User: The target is a Cupin type-2 domain-containing protein from Bacillota.

Target sequence: MAFIEPNPIQATNKADGNGTITIVKLLTPAELDGKCDMYAKVIIPPLCSIGVHEHHGNTETYHILSGTALYNDNGQEVTIGAGTTTFCPDGEKHGIANPSKTEDLVFMALIIKK

Starting nanobody, numbered sequentially: DVQLVESGGGLVQAGGSLRLSCAASGFTDGISTDYWGRQAPGKGREWVSGISDDSDLIAYASSVKGRFTISRDNAKNTLYLQMNNLKPEDTALYYCAKYIEGPVPKTYWGQGTQVTVSS

Here is the predicted structure of the unmutated complex.
Amino acid sequence: MAFIEPNPIQATNKADGNGTITIVKLLTPAELDGKCDMYAKVIIPPLCSIGVHEHHGNTETYHILSGTALYNDNGQEVTIGAGTTTFCPDGEKHGIANPSKTEDLVFMALIIKK
Amino acid sequence: DVQLVESGGGLVQAGGSLRLSCAASGFTDGISTDYWGRQAPGKGREWVSGISDDSDLIAYASSVKGRFTISRDNAKNTLYLQMNNLKPEDTALYYCAKYIEGPVPKTYWGQGTQVTVSS
């Protein structure tokens, strides 16, 4: 099968963040092939967020497609925009919030197993 | 010169209340969102609450929802955080931030005001 149906899910208060976000999973466990835990597009509405969380046995990459993010890198806050790639190593913490009142924050998320 | 100045911090017993203020000056008109964050001793920064410039959108971290209330007074260019039913884990340096929308969006941070909640 060459084409995979996206699987959108809602997550509320993800990692103790604010509001309800959409996680559009692009690959099933079959296509992830035991190599990755997730490949998804994430949509964070205005003022919504994913709280700061730690990675255990995996790493996570965000690539910002549109909007502006307030990104928490191990407790340090930075504002990033489209085209930025972040990488959270195994054992480290990150979080991401949408500071805008007008625009969605949209990014790709990839979780790689160690 | 833009400036964010927090006040209203202090020492309070568990179960008590405090009201924080953040006075903004030097900012030009524009679409913005204001935030309160906090940093507990030995910990990283944590987002607490946000409010849009027209107060139509308001957000809280789950740990403070129902206990903290964010508000603003546009005539005074002042952001507030009413903190009720305070707990020892609320002990932190509380800082305000202003996010300015536009072609080159930017966040400004204040220096913070200390809140200490004793048991």

Model: However plausible, the structures and binding effects described here are predictions, not measurements.

User: The first step mutates the binder from G to I at position 50, D to S at 54 and Y to R at 99. G50 grazes target L47, D54 salt-bridges target K101, and Y99 contacts target T68, P99 and S100. What is the expected affinity change?

Model: A large decrease, with no reliable binding pose. The mutations' individual effects can't be separated. The starting design remains the template, the best so far.

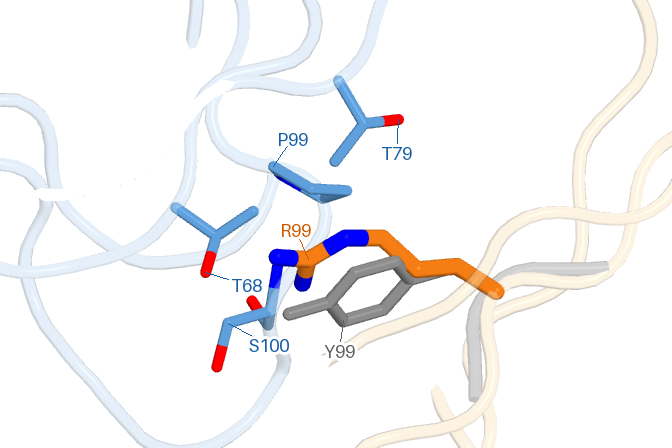
Y (gray) to R (orange) at binder position 99, overlaid on the template's pose, with target T68, T79, P99 and S100 (blue). These views use one predicted model apiece and draw its polar contacts as dashes; the text follows the consensus of the predictions, so the two can differ.

User: Y to V at position 35 replaces a CDR1 residue with no stable target contact. True or false: this favors binding.

Model: False; it strongly disfavors predicted binding. Valine makes no stable contact either, and binder S62 gains a hydrogen bond to target D16, so the contacts don't explain the loss.

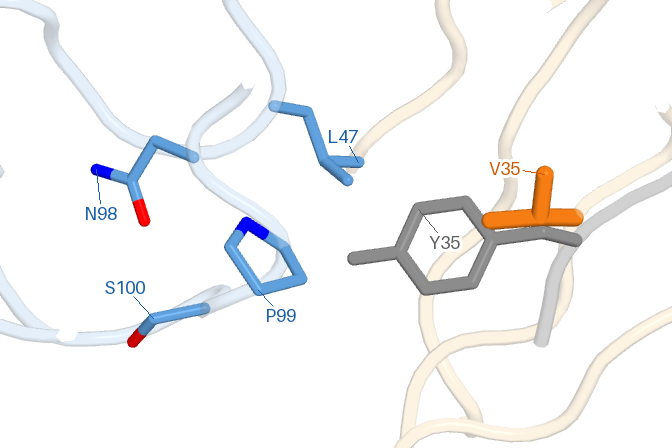
Y to V at binder position 35, with target L47, N98, P99 and S100.

User: Next come S to L at position 32, D to Y at 53 and T to R at 107. S32 brushes target K101, D53 salt-bridges it, and T107 hydrogen-bonds to target T79. Tell me if this compromises binding.

Model: Yes, predicted binding is severely compromised. No convincing pose emerges; lost polar contacts or added bulk could be responsible.

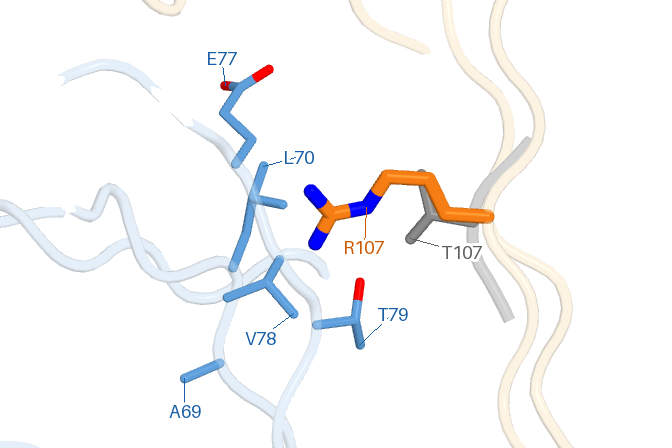
T to R at binder position 107, overlaid on the template's pose, with target L70, E77 and T79.

User: In CDR1, I31 rests against target K101. What's I to R at position 31 likely to do?

Model: Greatly diminish predicted binding. Arginine only skims target T102, and its positive charge probably makes it a poor neighbor for the lysine.

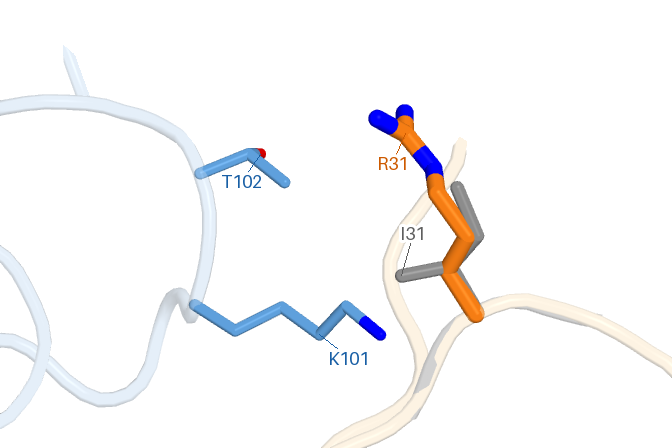
I to R at binder position 31, with target K101 and T102.

User: With D to N at position 54, replacing a CDR2 salt-bridge partner of target K101, would the binder lose grip?

Model: No, its predicted grip stays about the same. Asparagine hydrogen-bonds to that lysine, suggesting a neutral polar partner suffices here. The template keeps D54.

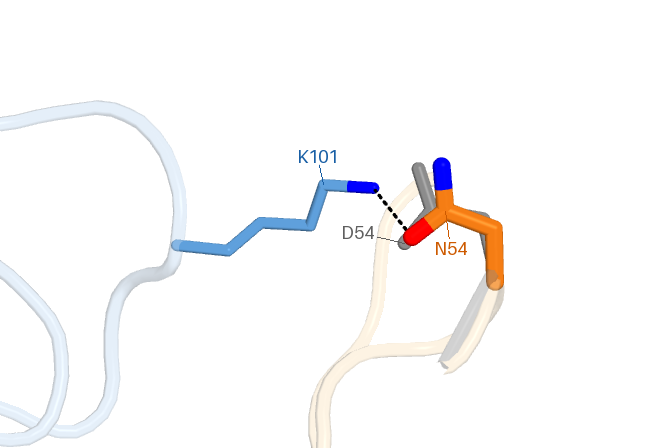
D to N at binder position 54, with target K101.

User: Neighboring D53 lies against target K101 and salt-bridges it. Would D to Q at position 53 mature affinity?

Model: No, it sharply erodes computed affinity. The pose becomes uncertain, suggesting that aspartate's charge or shorter reach matters here.

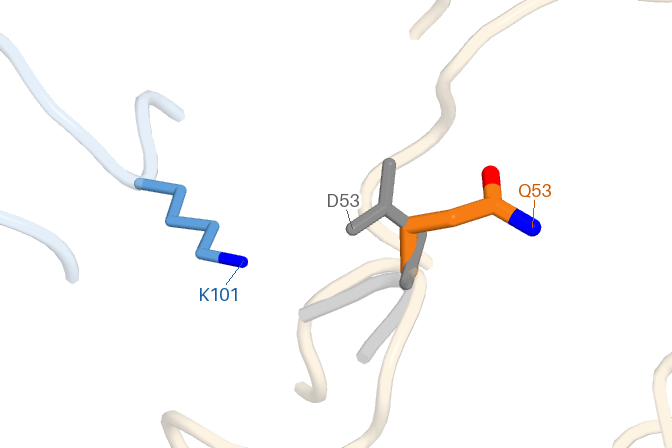
D to Q at binder position 53, with target K101.

User: A59 in CDR2 touches target N18. What affinity change is expected from A to L at position 59?

Model: A predicted decrease. Leucine meets target L47 and C48 instead, while binder A61 and S62 gain contacts with target N13, D16 and N18. The added contacts leave the decline unexplained.

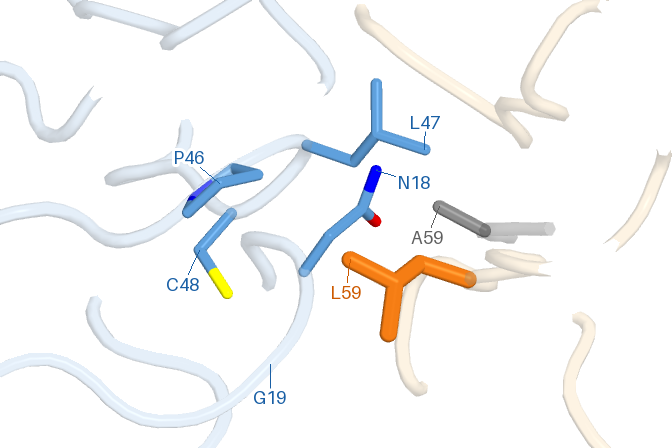
A to L at binder position 59, with target N18, L47 and C48.

User: E101 in CDR3 hydrogen-bonds to target S100, T102 and the K101 backbone. True or false: E to S at position 101 favors binding.

Model: False; modelled binding is far weaker, with no dependable pose. Serine is probably too short to sustain those bonds.

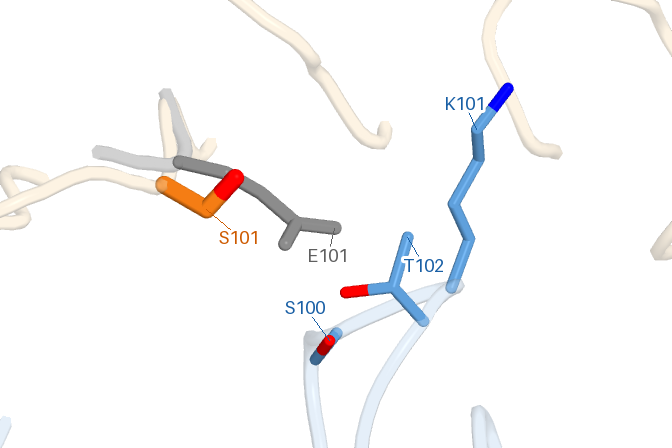
E to S at binder position 101, overlaid on the template's pose, with target S100, K101 and T102.

User: G50 in CDR2 only grazes target L47. Tell me if G to V at position 50 compromises binding.

Model: It doesn't; it strengthens predicted binding. Valine nestles against target L47, plausibly filling a hydrophobic gap. Binder S62 gains a hydrogen bond to target D16 and binder W109 meets target L70, though binder L57 leaves target K101. V50 enters the template.

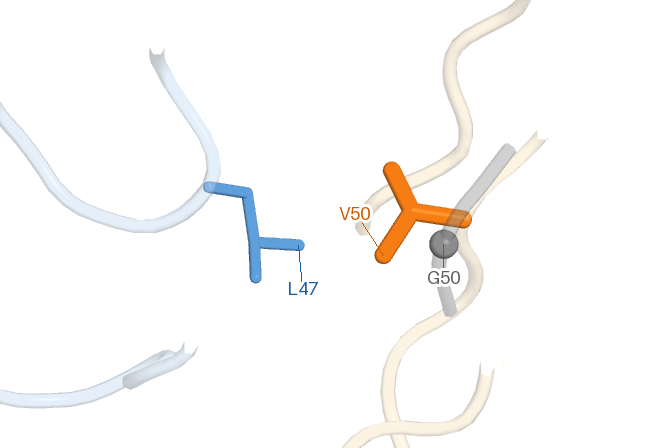
G to V at binder position 50, with target L47.

User: Y99 in CDR3 covers target T68, P99 and S100, hydrogen-bonding to the threonine. What's Y to D at position 99 likely to do?

Model: Diminish predicted binding drastically. There is no trustworthy pose, perhaps because a small, charged side chain can't replace the ring's broad surface.

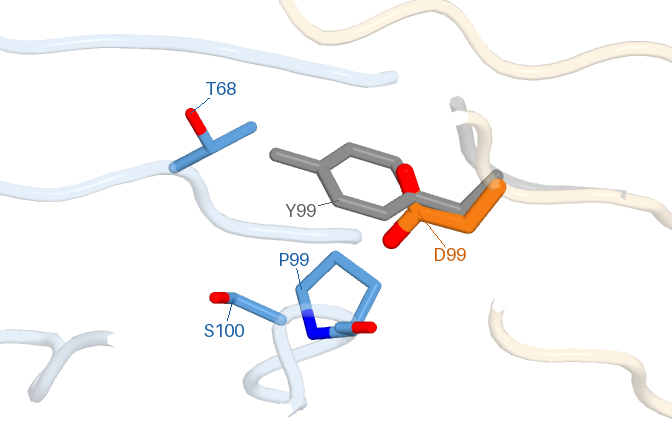
Y to D at binder position 99, overlaid on the template's pose, with target T68, P99 and S100.

User: In this template, Y35 leans on target L70. Would Y to V at position 35 loosen the binder's grip here?

Model: Yes, its modelled grip loosens greatly. Valine makes no lasting target contact, and binder R45 loses a salt bridge to target E77. Since valine also hurts where Y35 lacks stable contact, the ring may help shape the binder's own surface.

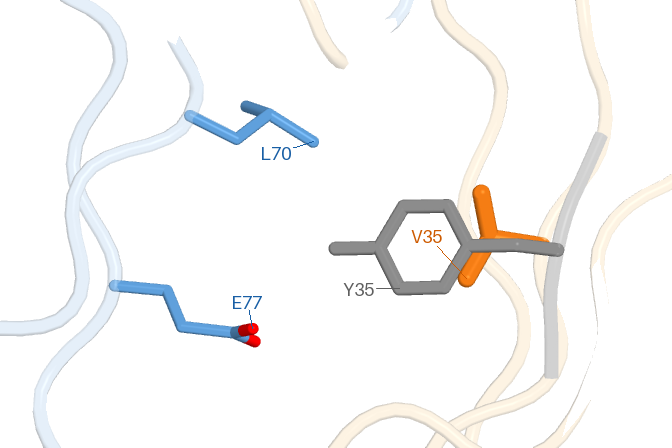
Y to V at binder position 35, with target L70 and E77.

User: Y to F at position 99 removes the hydroxyl that bonds to target T68. Is that an affinity-maturing mutation?

Model: Yes, predicted affinity improves. The ring still covers target T68, P99 and S100, and binder W109 gains a hydrogen bond to target E77. The hydroxyl's bond may not repay the cost of shedding water. F99 joins the template.

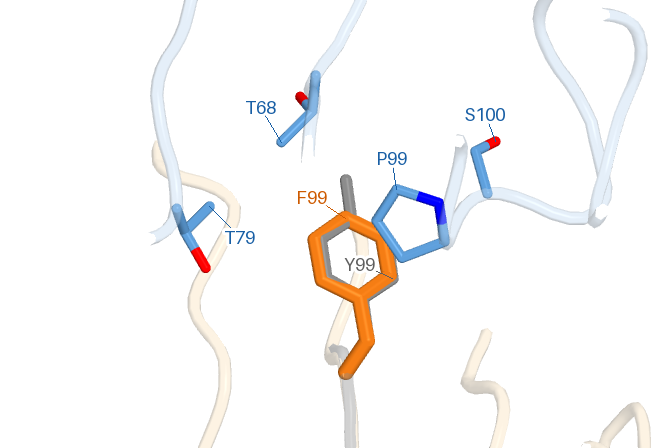
Y to F at binder position 99, with target T68, P99 and S100.

User: This step combines Y to W at position 35, E to S at 101 and P to Q at 105. The old residues contact target L70, S100 through T102, and T68, respectively. How should affinity change?

Model: A steep decrease is predicted, without a credible pose. Serine at binder position 101 is damaging alone in the starting design and may suffice to explain this.

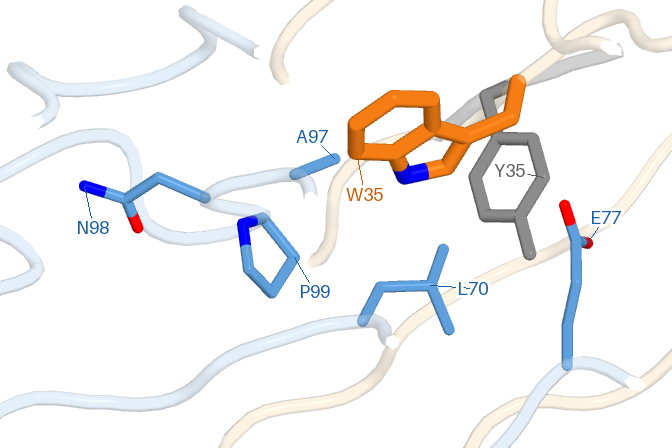
Y to W at binder position 35, with target L70, E77 and A97.

User: P105 in CDR3 sits against target T68. True or false: P to L at position 105 favors binding.

Model: False; it disfavors computed binding. Leucine reaches target T68 and P99, but binder E101 loses its packing against target T102, and binder W109 its bond to target E77. Proline's rigidity may keep CDR3 positioned.

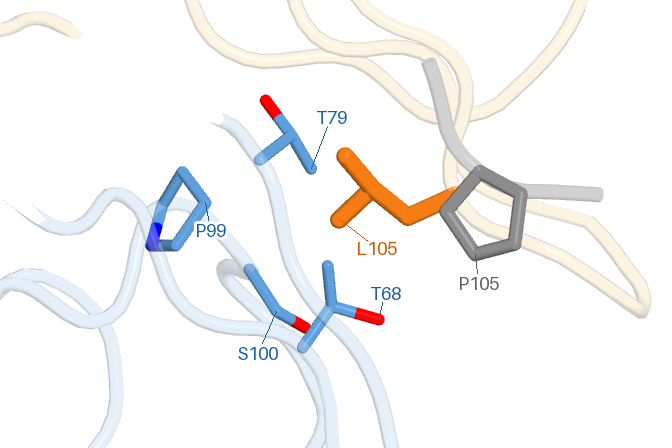
P to L at binder position 105, with target T68 and P99.

User: F to L at position 99 replaces the ring lying across target T68, P99 and S100. Tell me if binding is compromised.

Model: Yes, heavily, in the prediction. No reliable pose remains, suggesting that this site needs a flat aromatic surface as well as hydrophobicity.

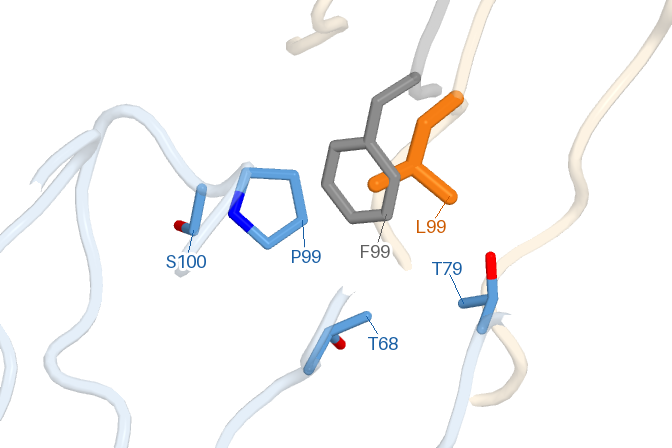
F to L at binder position 99, with target T68, P99 and S100.

User: Consider T to S at position 33, V to F at 50 and K to E at 106. T33 touches target L47 and K101 and hydrogen-bonds to the target's P99 backbone, V50 touches target L47, and K106 has no stable target contact. What's the likely effect?

Model: Enhanced binding is predicted, making this the template. Binder S33 keeps only the backbone bond, E106 makes no lasting contact, and F50 spans target N18, L47, L70, A97 and P99. Binder W47 trades target N18 for S49 and L70, while binder E46 nears the like-charged target D16. Broader packing by F50 may drive the gain, but no variant isolates it.

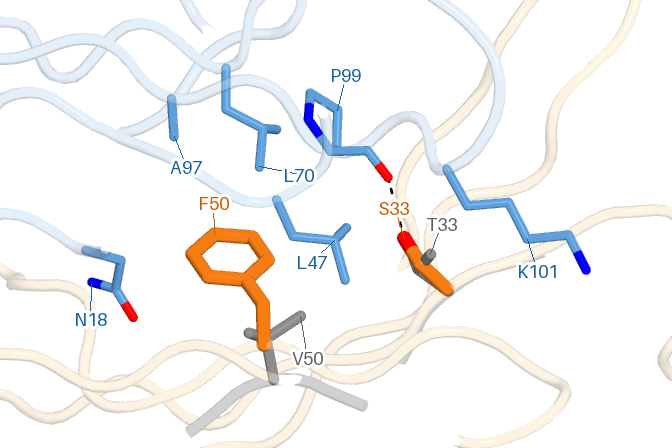
V to F at binder position 50 and T to S at 33, with target N18, L47, L70, A97, P99 and K101.

User: Which design is best overall?

Model: The one carrying S33, F50, F99 and E106, predicted to bind far better than the start: DVQLVESGGGLVQAGGSLRLSCAASGFTDGISSDYWGRQAPGKGREWVSFISDDSDLIAYASSVKGRFTISRDNAKNTLYLQMNNLKPEDTALYYCAKFIEGPVPETYWGQGTQVTVSS

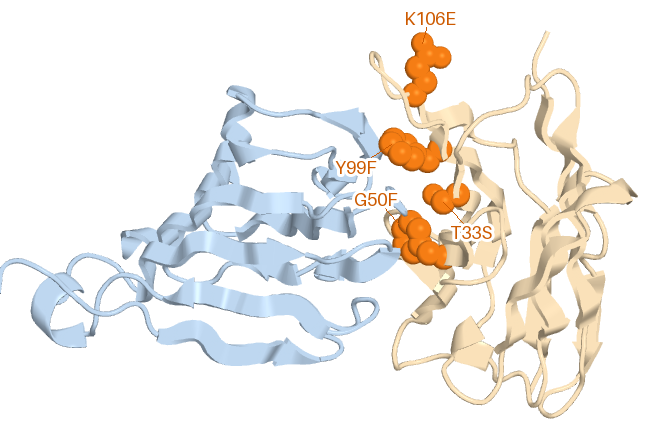
The final complex, with the target pale blue, the binder pale orange and side chains differing from the start as orange spheres.

User: What does this target want from a binder?

Model: The predictions favor hydrophobic packing at binder position 50, against target L47, and an aromatic ring at 99, preferably phenylalanine, over target T68, P99 and S100. Around target K101, they favor binder I31 and acidic D53 and E101, while position 54 accepts neutral asparagine. Binder Y35 and framework residues R45, W47, Y95 and W109 engage the target strands around L70 and E77.

They disfavor shrinking binder Y35 to valine or E101 to serine, replacing the ring at 99, and placing arginine at 31, glutamine at 53 or leucine at 59 or 105.